# Side-chain changes in a minibinder against a helix-turn-helix regulator

A tryptophan on a helix, followed closely by a lysine and an arginine, was the most distinctive residue of this site on a helix-turn-helix transcriptional regulator from Moraxellaceae. The binder was a 63-residue minibinder. All structures were computer models, and all effects on binding were predicted from them rather than measured.

Target sequence: MNTHTPAQQATQPPITLPLDGLSRASQLLPFVGIGLSTLWKWTRAGKFPQPIKLSPTITVWKNKDVHAWLNQQAQLADSLPASNDDTNAGGVA

Starting binder: GPPRPPPRTLEEAADRLADEAYEIGMTSEDDIMAVGIDLLEHRTGISAERAERAFRRWRARRA

Predicted starting complex, target first:
């Protein structure tokens, strides 16, 4: 009776990205939350970390670069005026 | 158009992934293979060896 341990642990989501090493598009797309089209266009435009071509048919990204990019996006969101210079500091309420 | 039935063979699955790649603007067969092999494994759960073979056959059919 003690442990209907939730079966959630048994489904082990595959969306985590290690902090080190290399990942292919299938691993990073769900982690970053973007589609293949966006990944491809941003990579070619220099708006996403550049991949490493281990061979002509094996393209990977450094996990550190993906995490750094995400942190940069999160830092931008956290440092936007709404988070720390919202009009609350200016006296609206 | 009408929804496509799921692919019935690995060759058909590879053809559809390649079509998706072309639709988003990829033009390099090497790049299409790199992404296609990866996504074929992900979508179907097959081994890397089987996915690679499917895309090598895709490229051979185009030659």
């Amino acid at each position: 009776m003690n442990t209907h341990t939730p079966a959630q642990q048994a489904t082990q989501p595959p969306i985590t990205l290690p902090l080190d090493g290399l990942s292919r598009a299938s691993q990073l797309l769900p982690f970053v939350g973007i589609g293949l089209s966006t990944l491809w266009k941003w990579t070619r435009a220099g708006k996403f970390p550049q991949p490493i071509k281990l061979s002509p048919t094996i393209t990977v990204w450094k996990n550190k670069d993906v995490h750094a990019w995400l942190n940069q996006q999160a830092q931008l969101a956290d440092s936007l005026p709404a988070s720390n210079d919202d009009t609350n500091a200016g006296g609206v309420a | 158009g009408p929804p496509r039935p799921p692919p019935r063979t690995l060759e058909e699955a590879a053809d559809r992934l390649a079509d998706e790649a072309y639709e988003i603007g990829m033009t390099s067969e090497d790049d299409i293979m790199a992404v296609g092999i990866d996504l074929l494994e992900h979508r179907t759960g097959i081994s890397a060896e089987r996915a690679e073979r499917a895309f090598r056959r895709w490229r051979a059919r185009r030659a």

Initially, binder helix 2 supplied most contacts, including salt bridges from Asp31 to target Lys53 and from Asp38 and Glu41 to target Arg24. Met26, in the preceding binder loop, lay against the target tryptophan, Trp40. Each variant was made from the best design at that point, termed the parent sequence.

## Ile24Tyr

Versus the parent sequence, Ile24Tyr was predicted to bind far worse. In binder helix 1, Ile24 had rested against target Leu36 and Ser37, whereas the variant could not be placed reliably. The long aromatic side chain may have been too bulky there.

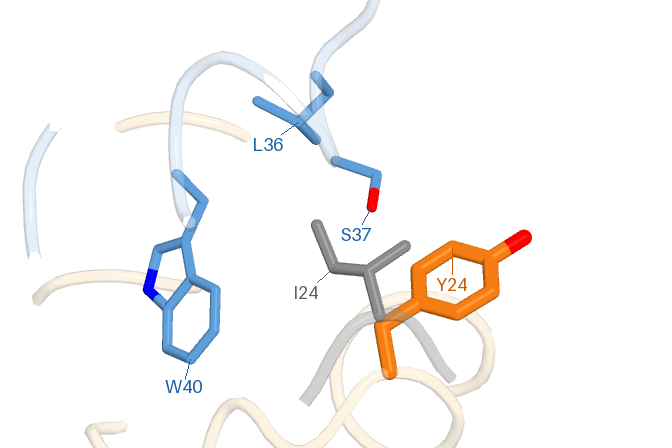
Ile24Tyr overlaid on the earlier pose, with the old side chain gray, the new one orange, and target Leu36, Ser37 and Trp40 blue. Only one of the repeated predictions is pictured each time, with dashes for its possible hydrogen bonds; the description keeps to bonds found in a majority of the models.

## Leu39Phe

The Leu39Phe variant's predicted affinity for the target increased. In binder helix 2, leucine had touched target Ser26, and phenylalanine reached Ala25 as well, suggesting that the broad ring covered this surface more fully. Binder Asp31 also met target Trp40. The change was carried forward.

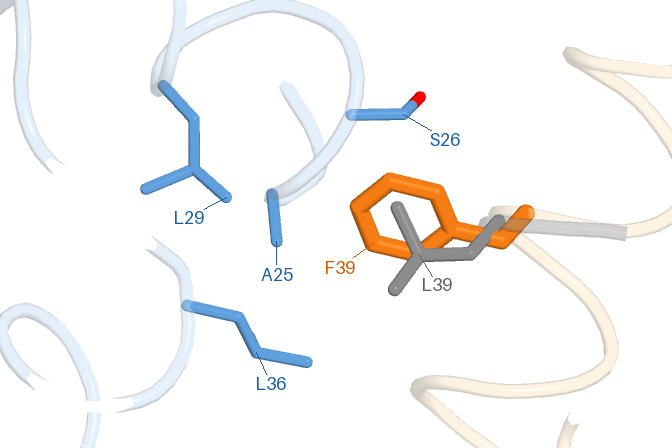
Leu39Phe beside target Ala25, Ser26, Leu29 and Leu36.

## Ala34Pro

For Ala34Pro, the prediction was much weaker binding. Proline extended this position's contacts from target Thr57 to Ile58 and Thr59, but others were lost, including that of binder Asp30 with target Pro56. Lacking a backbone amide hydrogen, proline probably distorted helix 2.

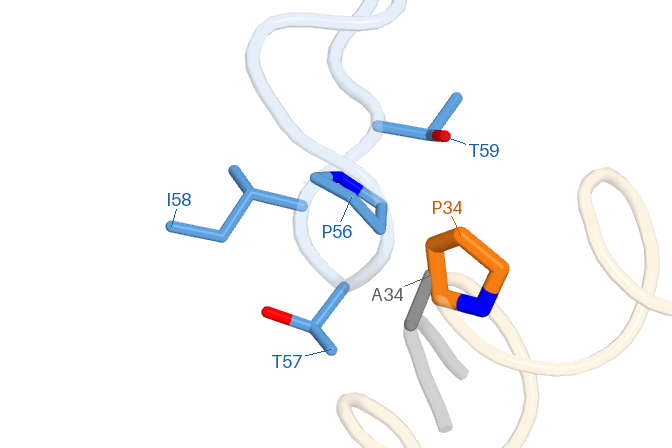
Ala34Pro with target Pro56, Thr57, Ile58 and Thr59.

## Met26Phe + Ala48Leu

Met26Phe + Ala48Leu appeared to improve binding in the model. The loop phenylalanine kept methionine's contact with target Trp40 and added Arg44, both favorable partners for an aromatic ring. In helix 3, Leu48 reached target Arg24 and Ile58, where alanine had made no consistent contact.

The pose also shifted. Binder Ile24 moved from target Leu36 and Ser37 to Lys41, the binder Gly25 backbone hydrogen-bonded to target Arg44, and binder Val35 met target Trp40. Both changes were kept, although their contributions could not be separated.

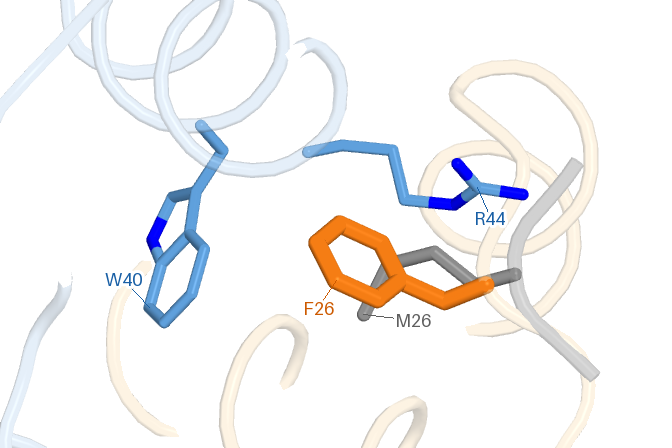
Met26Phe with target Trp40 and Arg44, the old binder overlaid on the new pose.

## Phe39Ala

Relative to the parent sequence, Phe39Ala was computed to bind much less well. In the shifted pose, the ring had spanned target Leu36, Ser37 and Trp40, while alanine only grazed Leu36. Binder Asp38 also lost its hydrogen bond to target Trp40. A methyl group was presumably too small to cover this helix face.

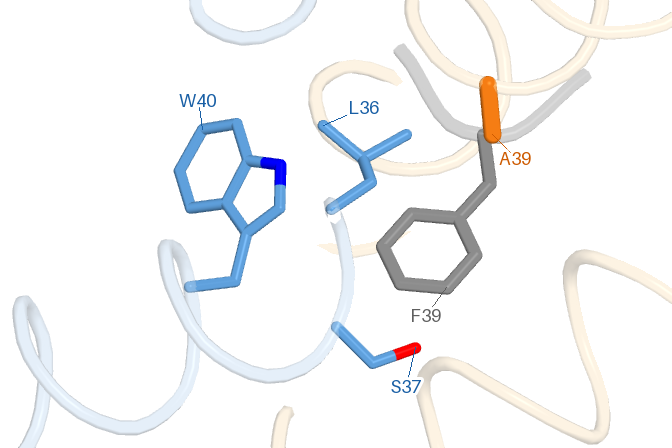
Phe39Ala facing target Leu36, Ser37 and Trp40.

## Phe26Met + Phe39Leu

The modelled affinity of Phe26Met + Phe39Leu decreased sharply. Met26 retained target Trp40 but lost Arg44, and Leu39 lay against target Ser26 instead of Leu36, Ser37 and Trp40. Other contacts also reverted toward the starting arrangement, suggesting that binder Leu48 alone could not sustain the shifted pose.

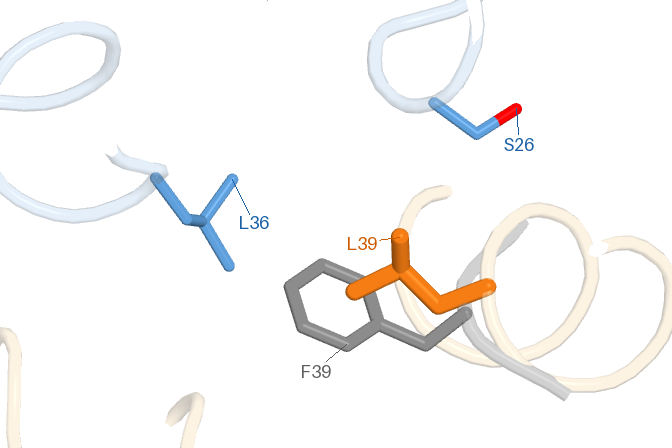
Phe39Leu with target Ser26 and Leu36, the old binder superposed on the new pose.

## Glu52Arg

With Glu52Arg, the expected result was far poorer binding. In helix 3, Glu52 had leaned on target Ile58, and the variant had no dependable pose. A longer, positive side chain may have been unsuitable at a site already rich in arginine and lysine.

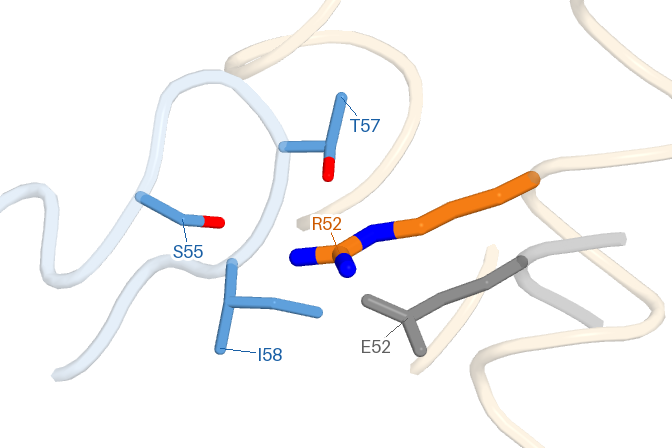
Glu52Arg overlaid on the earlier pose, near target Ser55, Thr57 and Ile58.

## Phe39Asp

Phe39Asp appeared to impair predicted binding severely. Phenylalanine had contacted target Leu36, Ser37 and Trp40, but with aspartate the binder's placement was uncertain. A short carboxylate would be costly to strip of water against this largely nonpolar patch.

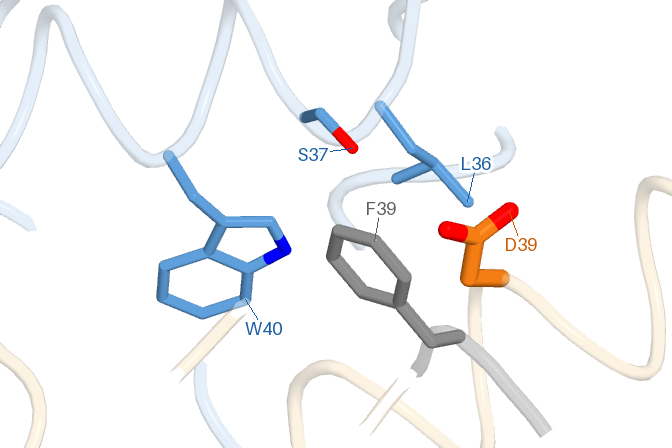
Phe39Asp with target Leu36, Ser37 and Trp40.

## Tyr22Arg + Asp30Tyr

Versus the parent sequence, Tyr22Arg + Asp30Tyr was predicted to bind better. Position 22, in helix 1, had no persistent target contact before or after. In helix 2, Tyr30 touched target Pro56 as aspartate had, while binder Asp38 lost its salt bridge to target Arg24. Aromatic rings stack well on proline, a possible explanation, but neither change was tested alone. Both entered the parent sequence.

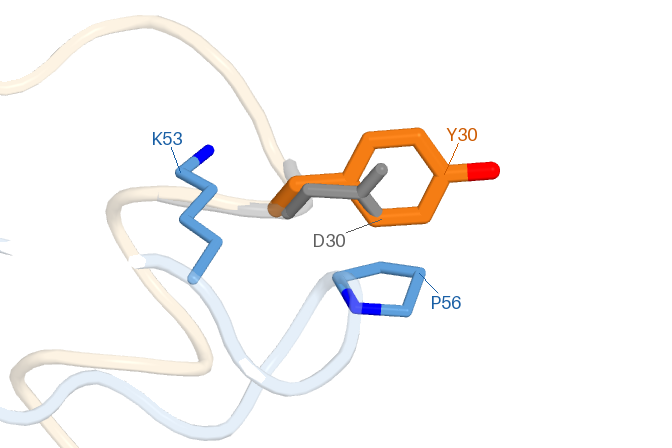
Asp30Tyr beside target Lys53 and Pro56.

## Glu20Asp

The Glu20Asp variant's computed affinity fell steeply. Neither residue at this helix 1 position engaged the target steadily, and the only difference was a new hydrogen bond from binder Glu52 to target Thr57. The contacts did not explain the result, though aspartate's lower helix propensity may have mattered.

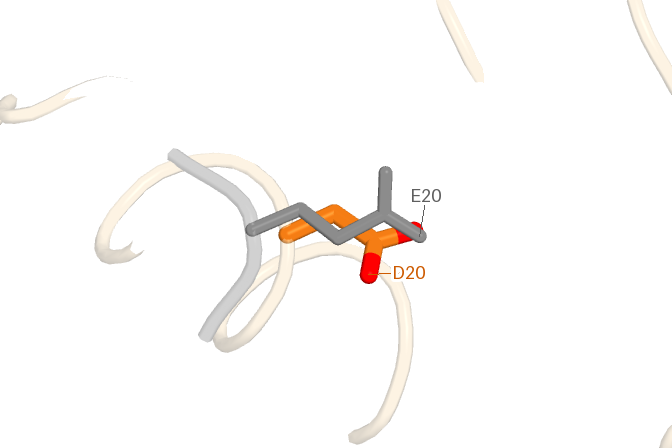
Glu20Asp, with no target residue near enough to draw.

## Glu11Asp + Ile46Val

For Glu11Asp + Ile46Val, the prediction was about the same binding. Position 11 in helix 1 and position 46 in a loop made no lasting target contact in either form, consistent with tolerance of these conservative changes. Neither was adopted.

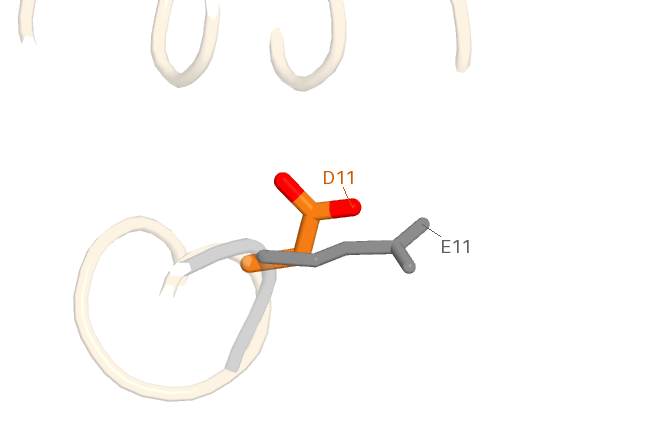
Glu11Asp, with no target residue within drawing range.

## Phe39Thr

Phe39Thr appeared to weaken modelled binding greatly. The parent's ring had covered target Leu36 and Ser37, and the variant yielded no trustworthy arrangement. Small, polar and branched near the backbone, threonine probably could not replace that surface.

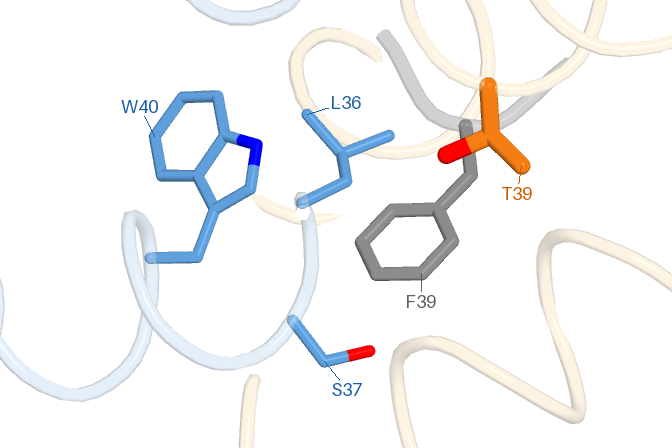
Phe39Thr near target Leu36, Ser37 and Trp40.

## Ile24Leu + Met33Leu

Compared with the parent sequence, Ile24Leu + Met33Leu was expected to bind far worse. Leu24 kept target Lys41 but lost Trp40. In helix 2, Leu33 gave up target Thr57 and merely brushed Pro56, and binder Ala34 also left Thr57. Both changes preserved hydrophobicity, so shape probably mattered at one or both positions.

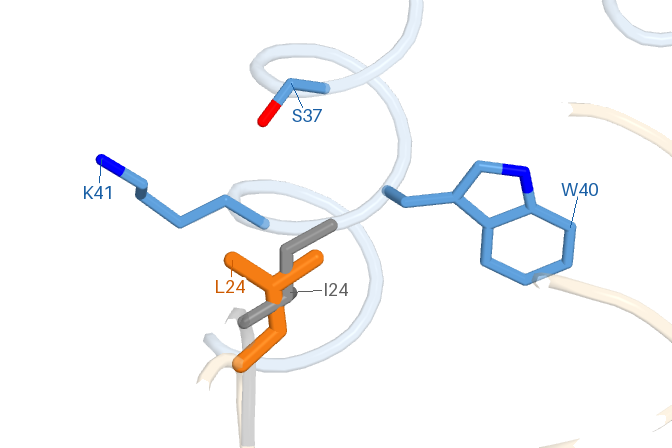
Ile24Leu with target Ser37, Trp40 and Lys41.

## Tyr30Phe + Glu41Gly

The predicted affinity of Tyr30Phe + Glu41Gly decreased substantially. Phe30 still lay on target Pro56, but Gly41 lacked glutamate's salt bridge to target Arg24. Binder Asp38 and Leu48 also parted from target Trp40 and Ile58, respectively. The lost charge pair and a more flexible helix 2 were plausible causes, although the missing tyrosine hydroxyl could not be excluded.

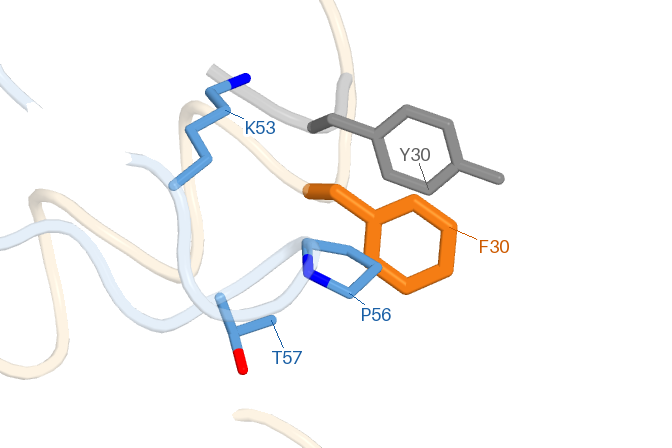
Tyr30Phe beside target Lys53, Pro56 and Thr57.

## Phe26Met + Asp38Glu

For Phe26Met + Asp38Glu, the computed outcome was much weaker binding. Met26 retained both target Trp40 and Arg44. In helix 2, the longer Glu38 exchanged aspartate's hydrogen bond and packing with target Trp40 for a salt bridge to Arg24 and contact with Ala25. That exchange, the loss of the ring at binder position 26, or both may have been responsible.

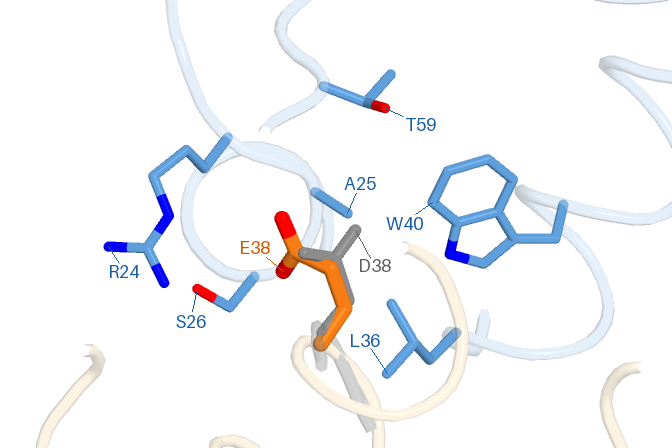
Asp38Glu among target Arg24, Ala25, Ser26, Leu36, Trp40 and Thr59.

## Leu17Ala

Leu17Ala appeared to improve predicted binding. Neither side chain at this helix 1 position touched the target consistently. Elsewhere, binder Asp38 regained its salt bridge to target Arg24, and binder His42 lost contact with target Leu29. The effect was presumably indirect, perhaps through packing within the binder. The change was retained.

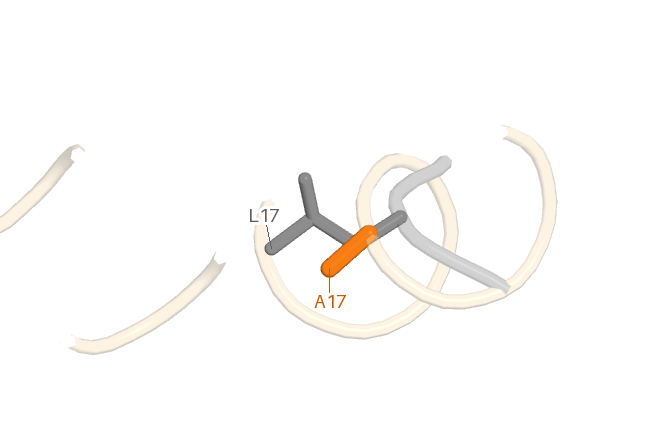
Leu17Ala, with no target residue close enough to show.

## Asp38Tyr

Versus the parent sequence, Asp38Tyr was predicted to bind far more weakly. Aspartate had paired with target Arg24, hydrogen-bonded to Trp40 and nestled against Leu36 and Trp40. The variant could not be positioned with confidence, plausibly because tyrosine removed the charge while crowding this junction.

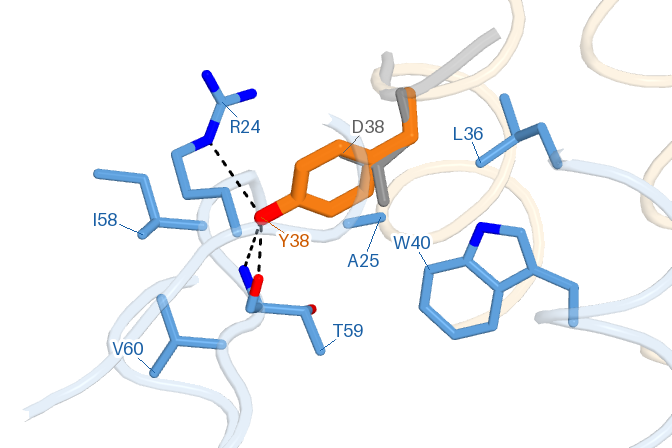
Asp38Tyr among target Arg24, Ala25, Leu36, Trp40, Ile58, Thr59 and Val60.

## Val35Asp

The Val35Asp variant's expected affinity dropped sharply. Valine in helix 2 had sat against target Trp40, and no reliable complex emerged with aspartate. Burying a charge beside the indole ring was probably unfavorable.

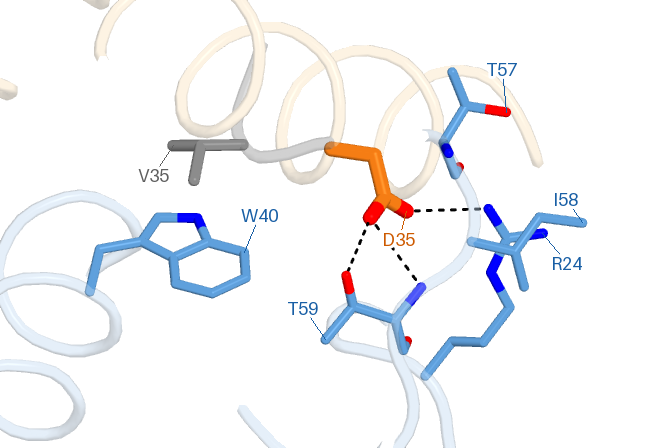
Val35Asp with target Arg24, Trp40, Thr57, Ile58 and Thr59.

## Val35Ile + Phe39Ile

With Val35Ile + Phe39Ile, modelled binding was far worse. Ile35 still met target Trp40, but Ile39 kept only target Leu36 and lost Ser37. Binder Met33 and Asp38 also withdrew from target Thr57 and Leu36, respectively. This fitted a preference for a ring at position 39, although the extra bulk at 35 may have contributed.

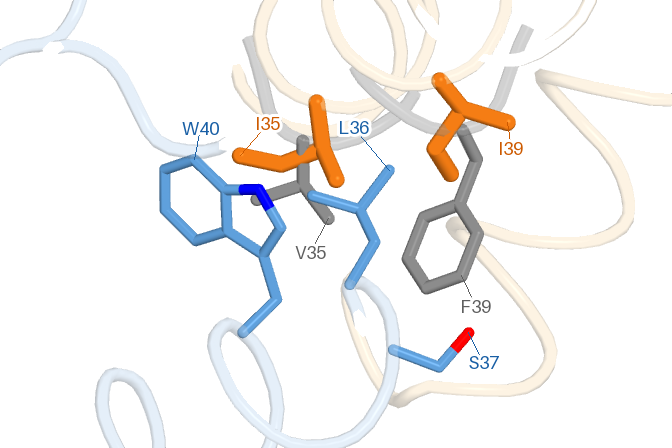
Val35Ile + Phe39Ile facing target Leu36, Ser37 and Trp40.

## The resulting design and the preferences of the site

The best design combined Leu17Ala + Tyr22Arg + Met26Phe + Asp30Tyr + Leu39Phe + Ala48Leu. It was predicted to bind far better than the starting binder, with a confidently modelled interface.

Final binder: GPPRPPPRTLEEAADRAADEAREIGFTSEYDIMAVGIDFLEHRTGISLERAERAFRRWRARRA

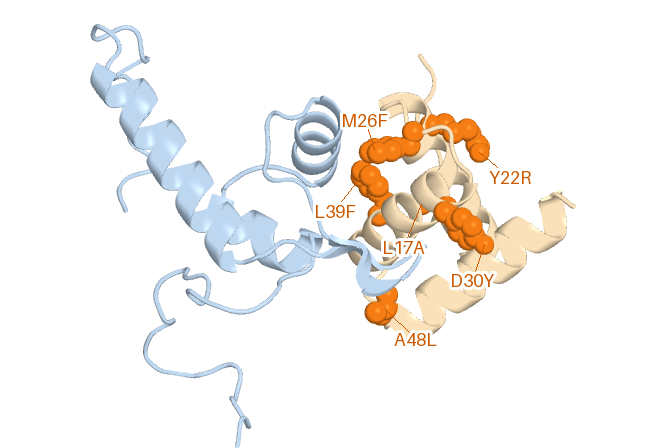
The final complex, with the target pale blue, the binder pale orange and side chains differing from the start as orange spheres.

The predictions favored a binder that surrounded target Trp40 with nonpolar side chains, here Ile24, Phe26 and Val35, while the Gly25 backbone hydrogen-bonded to target Arg44. The best-supported preference was for phenylalanine at binder position 39, against target Leu36 and Ser37. Acidic residues complemented the target's positive charges: binder Asp38 and Glu41 paired with Arg24, and binder Asp31 with Lys53, with Asp38 also hydrogen-bonding to target Trp40. Binder Tyr30, Met33, Ala34, Leu48 and Glu52 covered the target stretch from Pro56 to Ile58, although the ring at 30 and the larger aliphatic group at 48 were supported only by paired changes.

On the binder, the predictions disfavored small or polar residues at 39, tyrosine at 24 or 38, aspartate at 35, arginine at 52 and proline at 34. They also argued against assuming that a conservative change away from the interface was harmless, since glutamate was strongly preferred to aspartate at position 20.